# Fitting a nanobody to a STAS domain-containing protein

How can a binder cover a mostly helical surface where greasy side chains lie among charged ones? Burying hydrocarbon is generally favorable, but a charge stripped of its water needs a new partner. That is the problem posed by this site on a STAS domain-containing protein from Leptotrichiaceae.

Target sequence: MDNFLYAKLNNEYVFKICGKATMKNSKIFSDFVDDKINESEGISFDMSETTYMDSTFLGLVAKYSIDVKMNKGKSLVILNPSEEAYMFLKQTGIIKFIELISKEDISNYTEHISGNDFSNMDEKSKYILEMHEILMGLNEENEKVFKPVVDAMKKVIK

Starting nanobody: EVQLVESGGGLVQPGGSLRLSCAASGFAFRYYYMSWVRQAPGKGLEWIGRIEVNGNADYNPSLKSLVTISRDNSKNTLYLQMNSLRAEDTATYYCARAYLGGSSDIDDLHIWGQGTTVTVSS

Structure prediction before any mutation:
């Protein structure tokens, strides 16, 4: 149900996000994308079957939108976002940093993304903190919304 | 607490050079746009330029040949290099923080340092 798929199309990768994408599965996704992003000319996220994204995963999407812009001179492409995915991207202001494309479904995703979760709670907490700090930097509304969460996390992490 | 602290100001002779620093703390510096703004005595605010998270900078066209903005994300520090200084460059120099979704305008600068004063005089 909740899983990540990918396909390689020439020198670009398309990653499909199925079901719920949250802090529980974000590391598996980001480790794999990080491994591929430096060998590709661009990346795209297919959100046609995305049903939910929490703030940790949205922070990750924001991170990649910045990374792709800086390193490749392109916008991160979001393909066929579901209604839920679109609302999360809009509410967080990520929409300003990405290119939305509607096109025919890419039905030949044959590869699953698998990997390891966090090795310890310190690593997990620092990851979650970073994703929220990225969201806070996007706009004033996000800083207001996420500041209490970030302040609480900083007290625990030390 | 979010803080920006400028340093490096002082008295400099015409034709001289000066490098200002801005130390940032209390926030994830690398995820924000940073800007320099100056205010000459009795004058309004003059935007100098903005530096993006990747180090690309945009400048006020009238000042572009005189200044260079840089950042060191590992040290949470913003820099302003000024060359060929003139008496009209006498001002208080401020660093300021902007959101990534904001414009390059002074109105989008929401956290400011206290300023450091540069006096260009013989």
């Amino acid at each position: 149900m909740d899983n990540f798929l990918y396909a390689k199309l020439n020198n670009e990768y398309v990653f499909k996000i199925c079901g719920k994408a949250t802090m529980k599965n974000s590391k598996i996704f980001s480790d794999f994308v990080d491994d591929k992003i430096n060998e590709s000319e661009g990346i795209s996220f297919d959100m046609s079957e995305t049903t939910y994204m929490d703030s940790t995963f949205l922070g990750l999407v924001a991170k990649y939108s910045i990374d792709v812009k800086m390193n490749k001179g392109k916008s991160l492409v979001i393909l066929n976002p579901s209604e839920e995915a679109y609302m999360f991207l809009k509410q967080t202001g990520i929409i300003k940093f990405i290119e939305l494309i509607s096109k025919e479904d890419i039905s030949n995703y044959t590869e699953h993304i698998s990997g390891n979760d966090f090795s310890n709670m310190d690593e997990k907490s620092k990851y979650i903190l970073e994703m929220h700090e990225i969201l806070m930097g996007l706009n004033e509304e996000n800083e207001k919304v996420f500041k209490p969460v970030v302040d609480a996390m900083k007290k625990v992490i030390k | 607490e979010v803080q920006l602290v400028e340093s490096g100001g002082g008295l400099v002779q015409p034709g001289g050079s000066l490098r200002l620093s801005c130390a940032a703390s209390g926030f994830a510096f690398r995820y924000y746009y940073m800007s320099w703004v100056r205010q000459a005595p009795g004058k309004g605010l003059e935007w100098i330029g903005r530096i993006e998270v990747n180090g690309n900078a945009d400048y006020n066209p009238s000042l572009k040949s005189l200044v260079t903005i840089s950042r060191d994300n590992s040290k949470n520090t913003l820099y302003l290099q000024m060359n060929s200084l003139r008496a009209e460059d006498t001002a208080t120099y401020y660093c300021a923080r902007a959101y990534l979704g904001g414009s390059s305008d002074i109105d989008d600068l929401h956290i400011w340092g206290q300023g450091t004063t540069v006096t260009v005089s013989s």

All structures and changes in binding described here are computed, with none measured experimentally. Residues are numbered sequentially along each chain, without an antibody numbering scheme. Each candidate is built from and compared with the template, the best design so far.

## 1. Gly101Asp

Gly101, in the binder's CDR3 loop, makes a backbone hydrogen bond to target Leu138. What happens when it becomes aspartate?

Predicted affinity rises sharply, and this candidate becomes the template. Asp101 keeps the bond, rests against target Phe97, Leu138 and Asn139, and forms a salt bridge with target Lys96. Charge pairing and added packing probably both contribute.

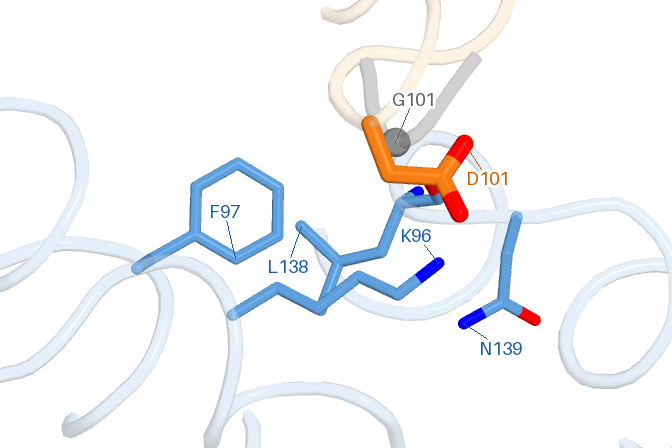
Gly101Asp, with the old residue in gray, the new in orange, and target Lys96, Phe97, Leu138 and Asn139 in blue. Here and below, any dashes link polar atoms that lie close in one sampled model; the text follows the consensus of the predictions, so the two can differ.

## 2. Leu100Ala + Asp101Asn

In CDR3, Leu100 lies against target Ile66, Phe97, Gly137 and Leu138, while Asp101 pairs with target Lys96. What if the first shrinks and the second loses its charge?

Predicted affinity falls steeply. No reliable binding pose emerges, so lost packing and lost charge pairing are only plausible causes.

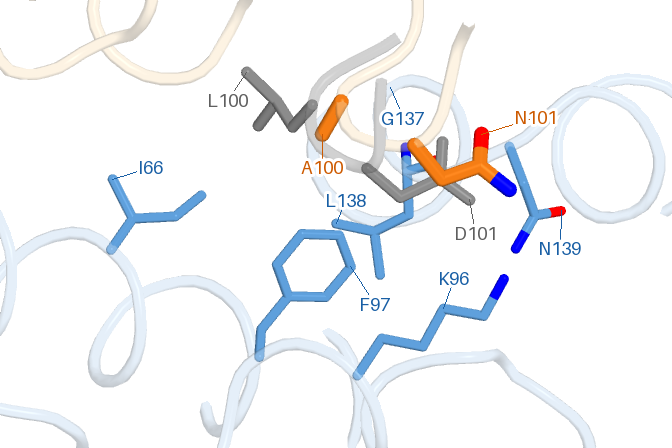
Leu100Ala + Asp101Asn near target Ile66, Lys96, Phe97 and Leu138.

## 3. Leu100Glu

How does glutamate fare in place of binder Leu100, which touches target Ile66, Phe97 and Leu138?

It is expected to hurt badly, and the nanobody cannot be placed with confidence. This nonpolar patch probably offers a carboxylate nothing in return for the water it sheds.

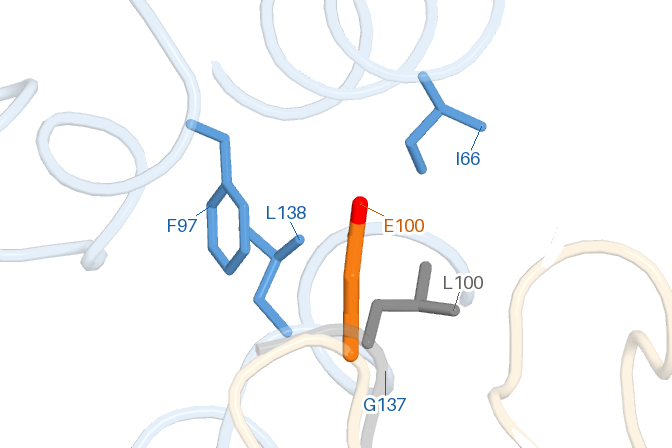
Leu100Glu beside target Ile66, Phe97, Gly137 and Leu138.

## 4. Tyr99Ala + Asp101Asn

Tyr99 in CDR3 lies along target Gly137 to Glu140 and hydrogen-bonds to target Glu143. What follows from removing its ring and neutralizing binder Asp101, the partner of target Lys96?

A large fall in predicted affinity follows, with no dependable pose. Either loss could be responsible, since neither replacement is tried alone.

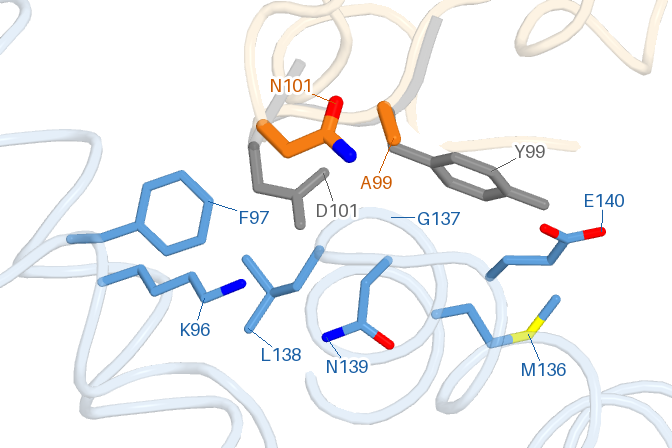
Tyr99Ala + Asp101Asn with target Lys96, Phe97 and Met136 to Glu140.

## 5. Leu100Ile

Binder Leu100 covers the nonpolar patch and bonds to target Gly137, backbone to backbone. Does its isomer behave differently?

Yes, predicted affinity falls sharply. Ile100 keeps the same neighbors and the backbone bond, so the contacts do not explain the loss.

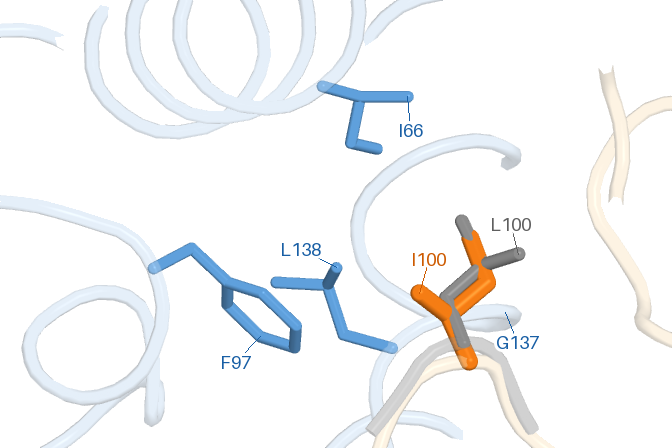
Leu100Ile against target Ile66, Phe97, Gly137 and Leu138.

## 6. Glu52Leu + Val53Leu

In CDR2, Glu52 grazes target Met70 and Val53 rests on it. What does leucine at both positions do?

The pair is expected to help and joins the template. Leu52 still only brushes the methionine, and Leu53 stays against it. More hydrophobic surroundings may suit that side chain, though the two effects cannot be separated.

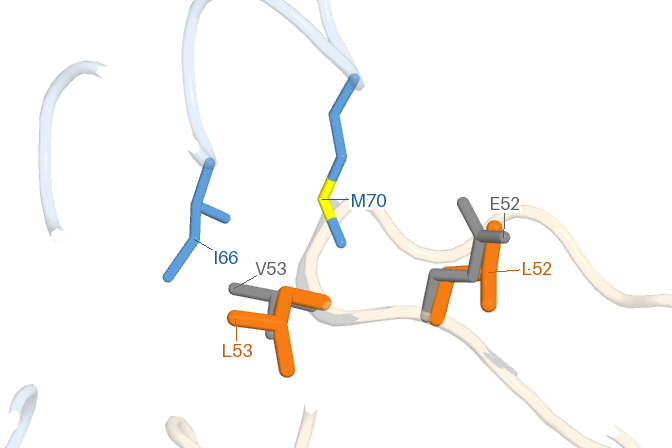
Glu52Leu + Val53Leu near target Ile66 and Met70.

## 7. Arg97His

Arg97, at the base of CDR3, forms a salt bridge with target Glu143. How does histidine compare?

Predicted affinity falls a long way. His97 makes no lasting contact with the target, probably because it is shorter and mostly uncharged.

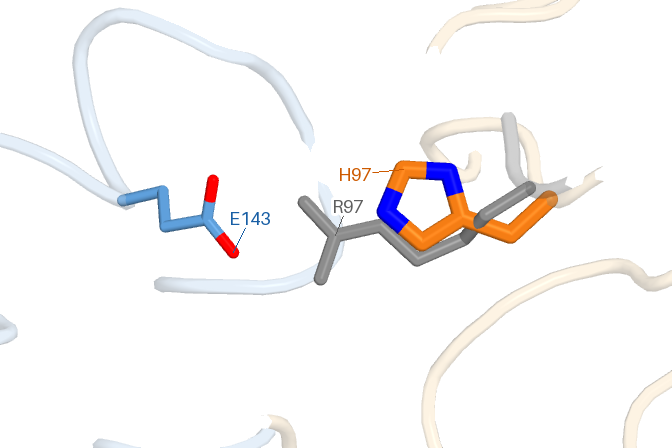
Arg97His with target Glu143.

## 8. Leu100Val

What if binder Leu100, seated on target Ile66, Phe97, Gly137 and Leu138, is shortened to valine?

Predicted affinity holds about level, and the template keeps leucine. Val100 preserves the contacts, while binder Asn54 gains a hydrogen bond to target Asn71. Valine branches near the backbone as isoleucine does, so branching alone cannot explain candidate 5.

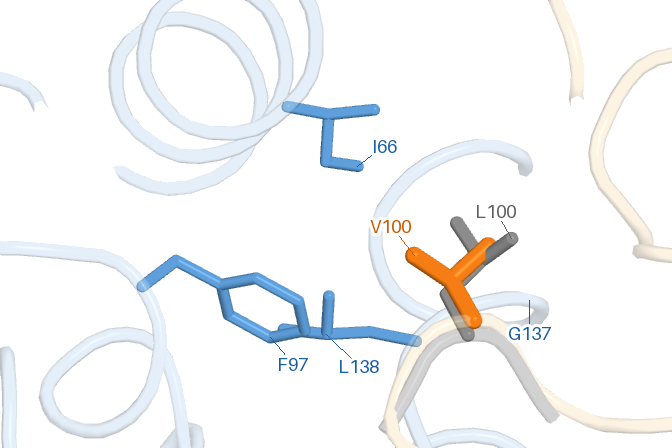
Leu100Val against target Ile66, Phe97, Gly137 and Leu138.

## 9. Ala28Leu + Tyr31Leu + Tyr32Trp + Tyr99His

In CDR1, Ala28 touches target Glu133, and Tyr31 hydrogen-bonds to target Glu130. Binder Tyr32 and Tyr99 both bond to target Glu143. What comes of replacing all four?

The set is expected to hurt greatly. His99 keeps its bond but leaves target Leu138, while Leu31 and Trp32 still pack but lose their hydrogen bonds. Those losses may outweigh a salt bridge gained between binder Arg30 and target Glu130.

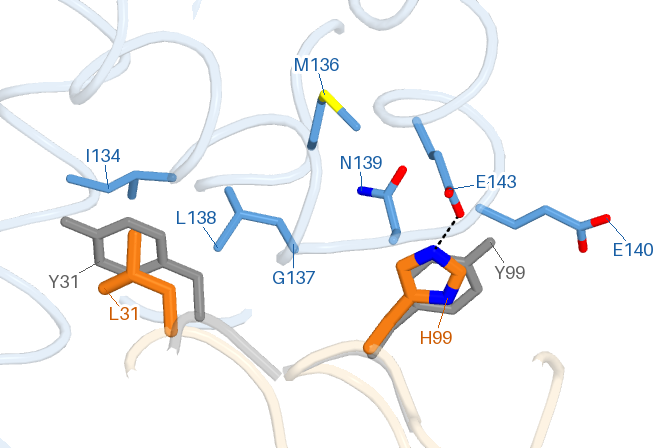
Tyr31Leu + Tyr99His with target Ile134, Met136 to Glu140, and Glu143.

## 10. Asp107Gly

Asp107 in CDR3 has no persistent partner on the target. Does removing its side chain matter?

Predicted affinity is essentially unchanged, and the template stays. Gly107 is equally unengaged, suggesting that this position contributes little.

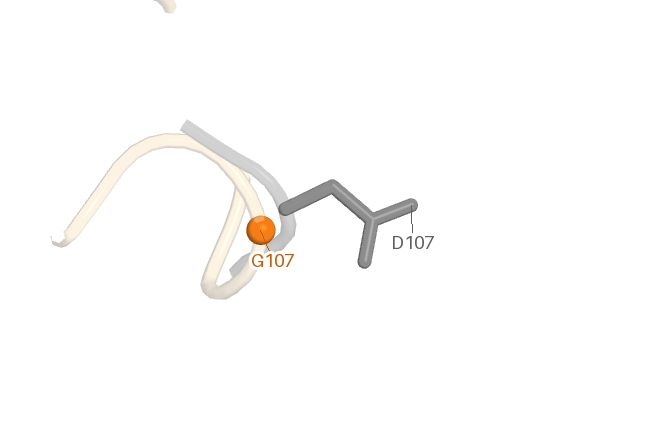
Asp107Gly, with no target residue near enough to draw.

## 11. Leu52Arg + Tyr99Phe

Binder Leu52 skims target Met70, and binder Tyr99 bonds to target Glu143. What if one gains a charge and the other loses its hydroxyl?

Predicted affinity falls. Phe99 still packs but lacks the hydrogen bond, and Arg52 has no stable target contact. The missing bond is a likely cause, though arginine may share the blame.

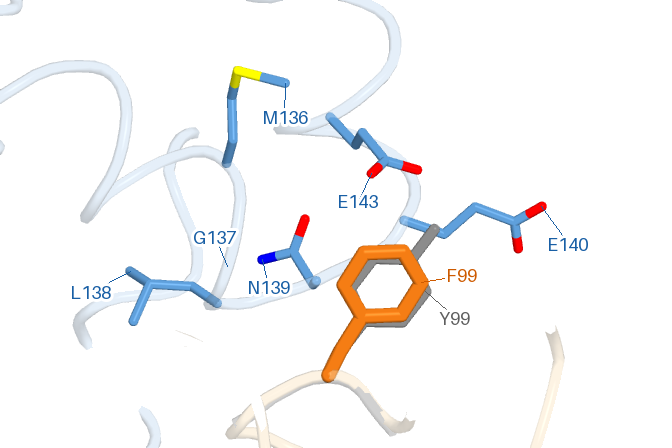
Tyr99Phe with target Met136 to Glu140 and Glu143.

## 12. Arg97Phe + Tyr99Asn

Binder Arg97 and Tyr99 both engage target Glu143. How do phenylalanine and asparagine serve in their places?

They are expected to hurt severely, and the pose becomes uncertain. Removing both the positive charge and the tyrosine ring plausibly loosens the hold around that glutamate.

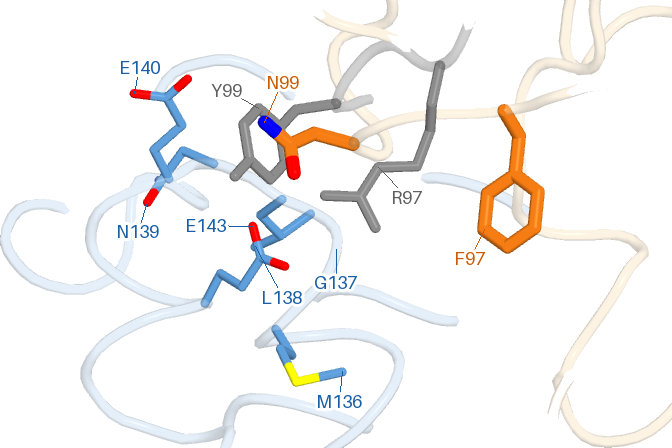
Arg97Phe + Tyr99Asn with target Met136 to Glu140 and Glu143.

## 13. Asn54Tyr + Asp101Val

Asn54 in CDR2 leans on target Met70, and binder Asp101 pairs with target Lys96. What do more hydrophobic side chains bring?

Predicted affinity falls heavily. Tyr54 adds a hydrogen bond to target Asp67, but binder Leu53 comes off target Met70. Val101 keeps the backbone bond without the salt bridge, which may be the costlier loss.

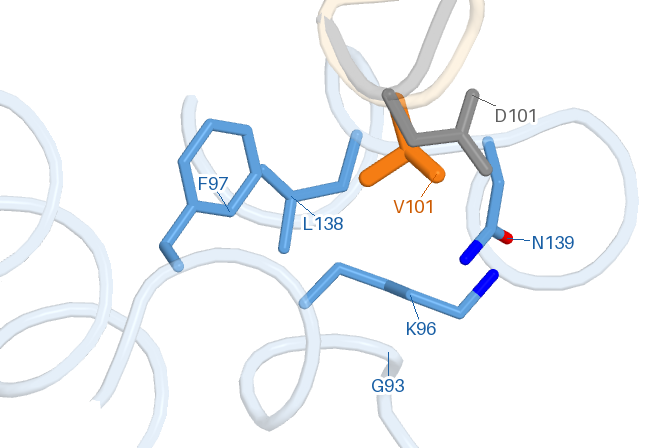
Asp101Val near target Lys96, Phe97, Leu138 and Asn139.

## 14. Tyr99Trp + Leu100Tyr

Binder Tyr99 reaches target Glu143, and binder Leu100 occupies the patch around target Phe97. What happens when both grow?

The fall in predicted affinity is large, and no trustworthy pose remains. Crowding is a possible reason, but there are no contacts to confirm it.

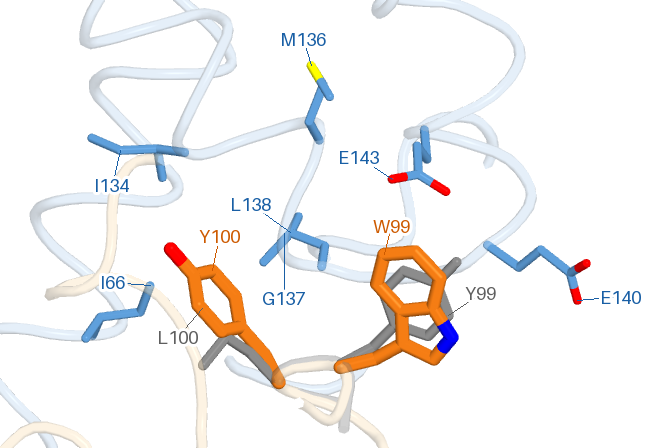
Tyr99Trp + Leu100Tyr near target Ile66, Gly137, Leu138 and Glu143.

## 15. Tyr31Asn + Asp101Phe

Binder Tyr31 covers target Glu130, Glu133 and Ile134, while binder Asp101 faces target Lys96. What if the first loses a ring and the second gains one?

This is expected to hurt greatly, leaving the binding geometry unresolved. Lost CDR1 packing and the missing salt bridge could each contribute.

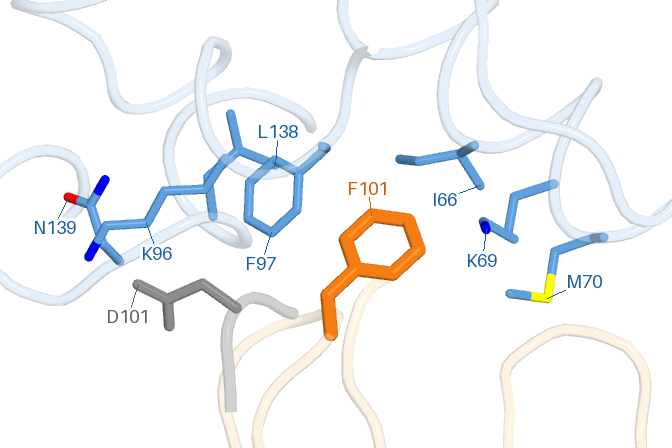
Asp101Phe near target Ile66, Lys96, Phe97 and Leu138.

## 16. Tyr32Leu + Asn54Asp

Binder Tyr32 touches target Gly137 and bonds to target Glu143, while binder Asn54 meets target Met70. How do leucine and aspartate compare?

Predicted affinity falls steeply. Leu32 loses the hydrogen bond, Asp54 hardly reaches the methionine, and binder Tyr31 trades target Glu130 and Glu133 for Lys63 and Ile66. The loss may therefore involve both loops.

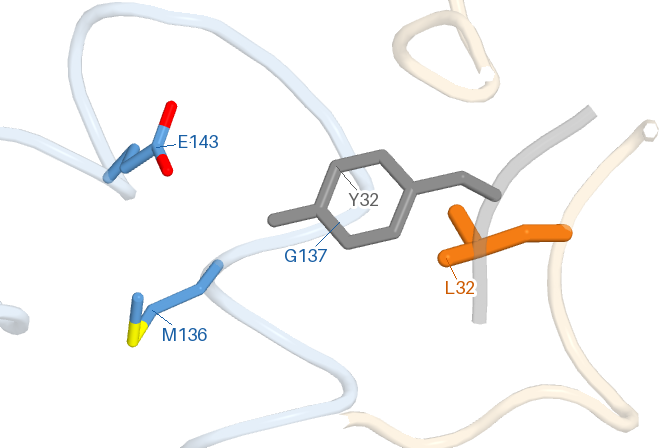
Tyr32Leu with target Met136, Gly137 and Glu143.

## 17. Ala28Ser + Tyr33Ile + Leu100Val + Gly102Ser

In CDR1, Ala28 touches target Glu133 and Tyr33 touches target Met70. In CDR3, Leu100 covers the nonpolar patch and Gly102 has no regular partner. What do these replacements do together?

Predicted affinity rises, and all four enter the template. Ser28 hydrogen-bonds to target Glu133 and Lys154, Val100 retains leucine's contacts, and neither Ile33 nor Ser102 steadily engages the target. Binder Asn54 bonds to target Asn71, as it does without benefit in candidate 8. Ser28's bonds could explain the gain, but no candidate isolates them.

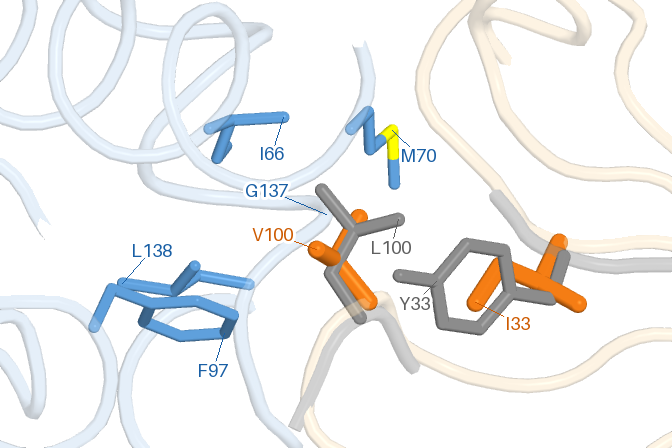
Tyr33Ile + Leu100Val near target Ile66, Met70, Phe97 and Leu138.

## 18. Ser28Thr + Leu53Val + Val100Ile + Asp101Phe

Binder Ser28 bonds to target Glu133 and Lys154, while binder Leu53, Val100 and Asp101 meet target Met70, Phe97 and Lys96, respectively. How does the interface respond to changing all four?

Predicted affinity falls sharply, and the nanobody shifts. Thr28 loses serine's bonds, Ile100 leaves target Phe97, and Phe101 loses both salt bridge and backbone bond. Binder Tyr32 also releases target Glu143, and binder Glu1 approaches the like-charged target Asp151. The damage is probably shared.

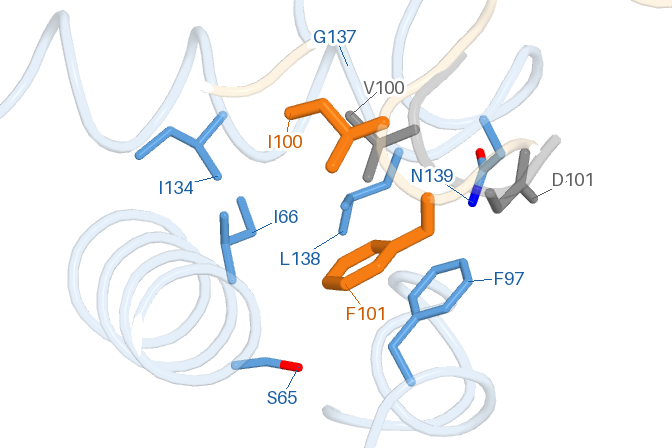
Val100Ile + Asp101Phe near target Ser65, Ile66, Phe97 and Leu138.

## The resulting design

Candidate 17 is the best overall, with a confidently modelled interface and predicted affinity far above the start. It carries Ala28Ser + Tyr33Ile + Glu52Leu + Val53Leu + Leu100Val + Gly101Asp + Gly102Ser.

Final sequence: EVQLVESGGGLVQPGGSLRLSCAASGFSFRYYIMSWVRQAPGKGLEWIGRILLNGNADYNPSLKSLVTISRDNSKNTLYLQMNSLRAEDTATYYCARAYVDSSSDIDDLHIWGQGTTVTVSS

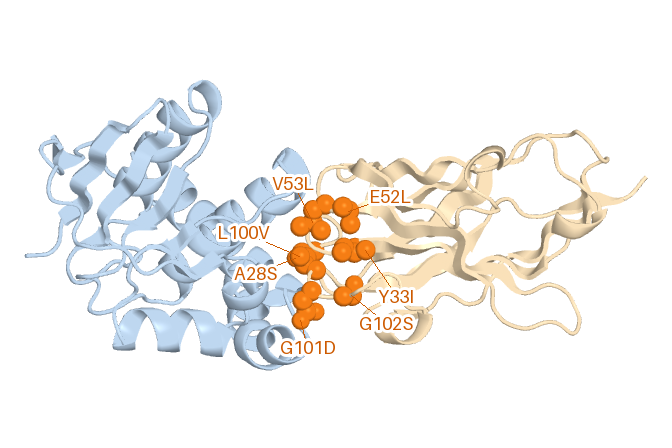
The whole final complex, with the target pale blue, the binder pale orange, and side chains that differ from the start as orange spheres.

## What this target wants

The predictions favor an interface carried by CDR3, with an opposite charge for each of two target residues: binder Arg97 for Glu143, and binder Asp101 for Lys96. Between them, they favor tyrosine at 99, supplying packing and a hydrogen bond, and leucine or valine at 100 for the nonpolar patch. Backbone bonds to target Gly137 and Leu138 accompany these side chains.

Less certainly, because the evidence comes from combined replacements, they favor binder leucines at 52 and 53 beside target Met70, serine at 28, tyrosines at 31 and 32, and asparagine at 54.

They disfavor histidine at binder position 97 and glutamate or isoleucine at 100. Every tested combination that removes binder Tyr99 or Asp101 is also expected to hurt, so the predictions favor keeping both.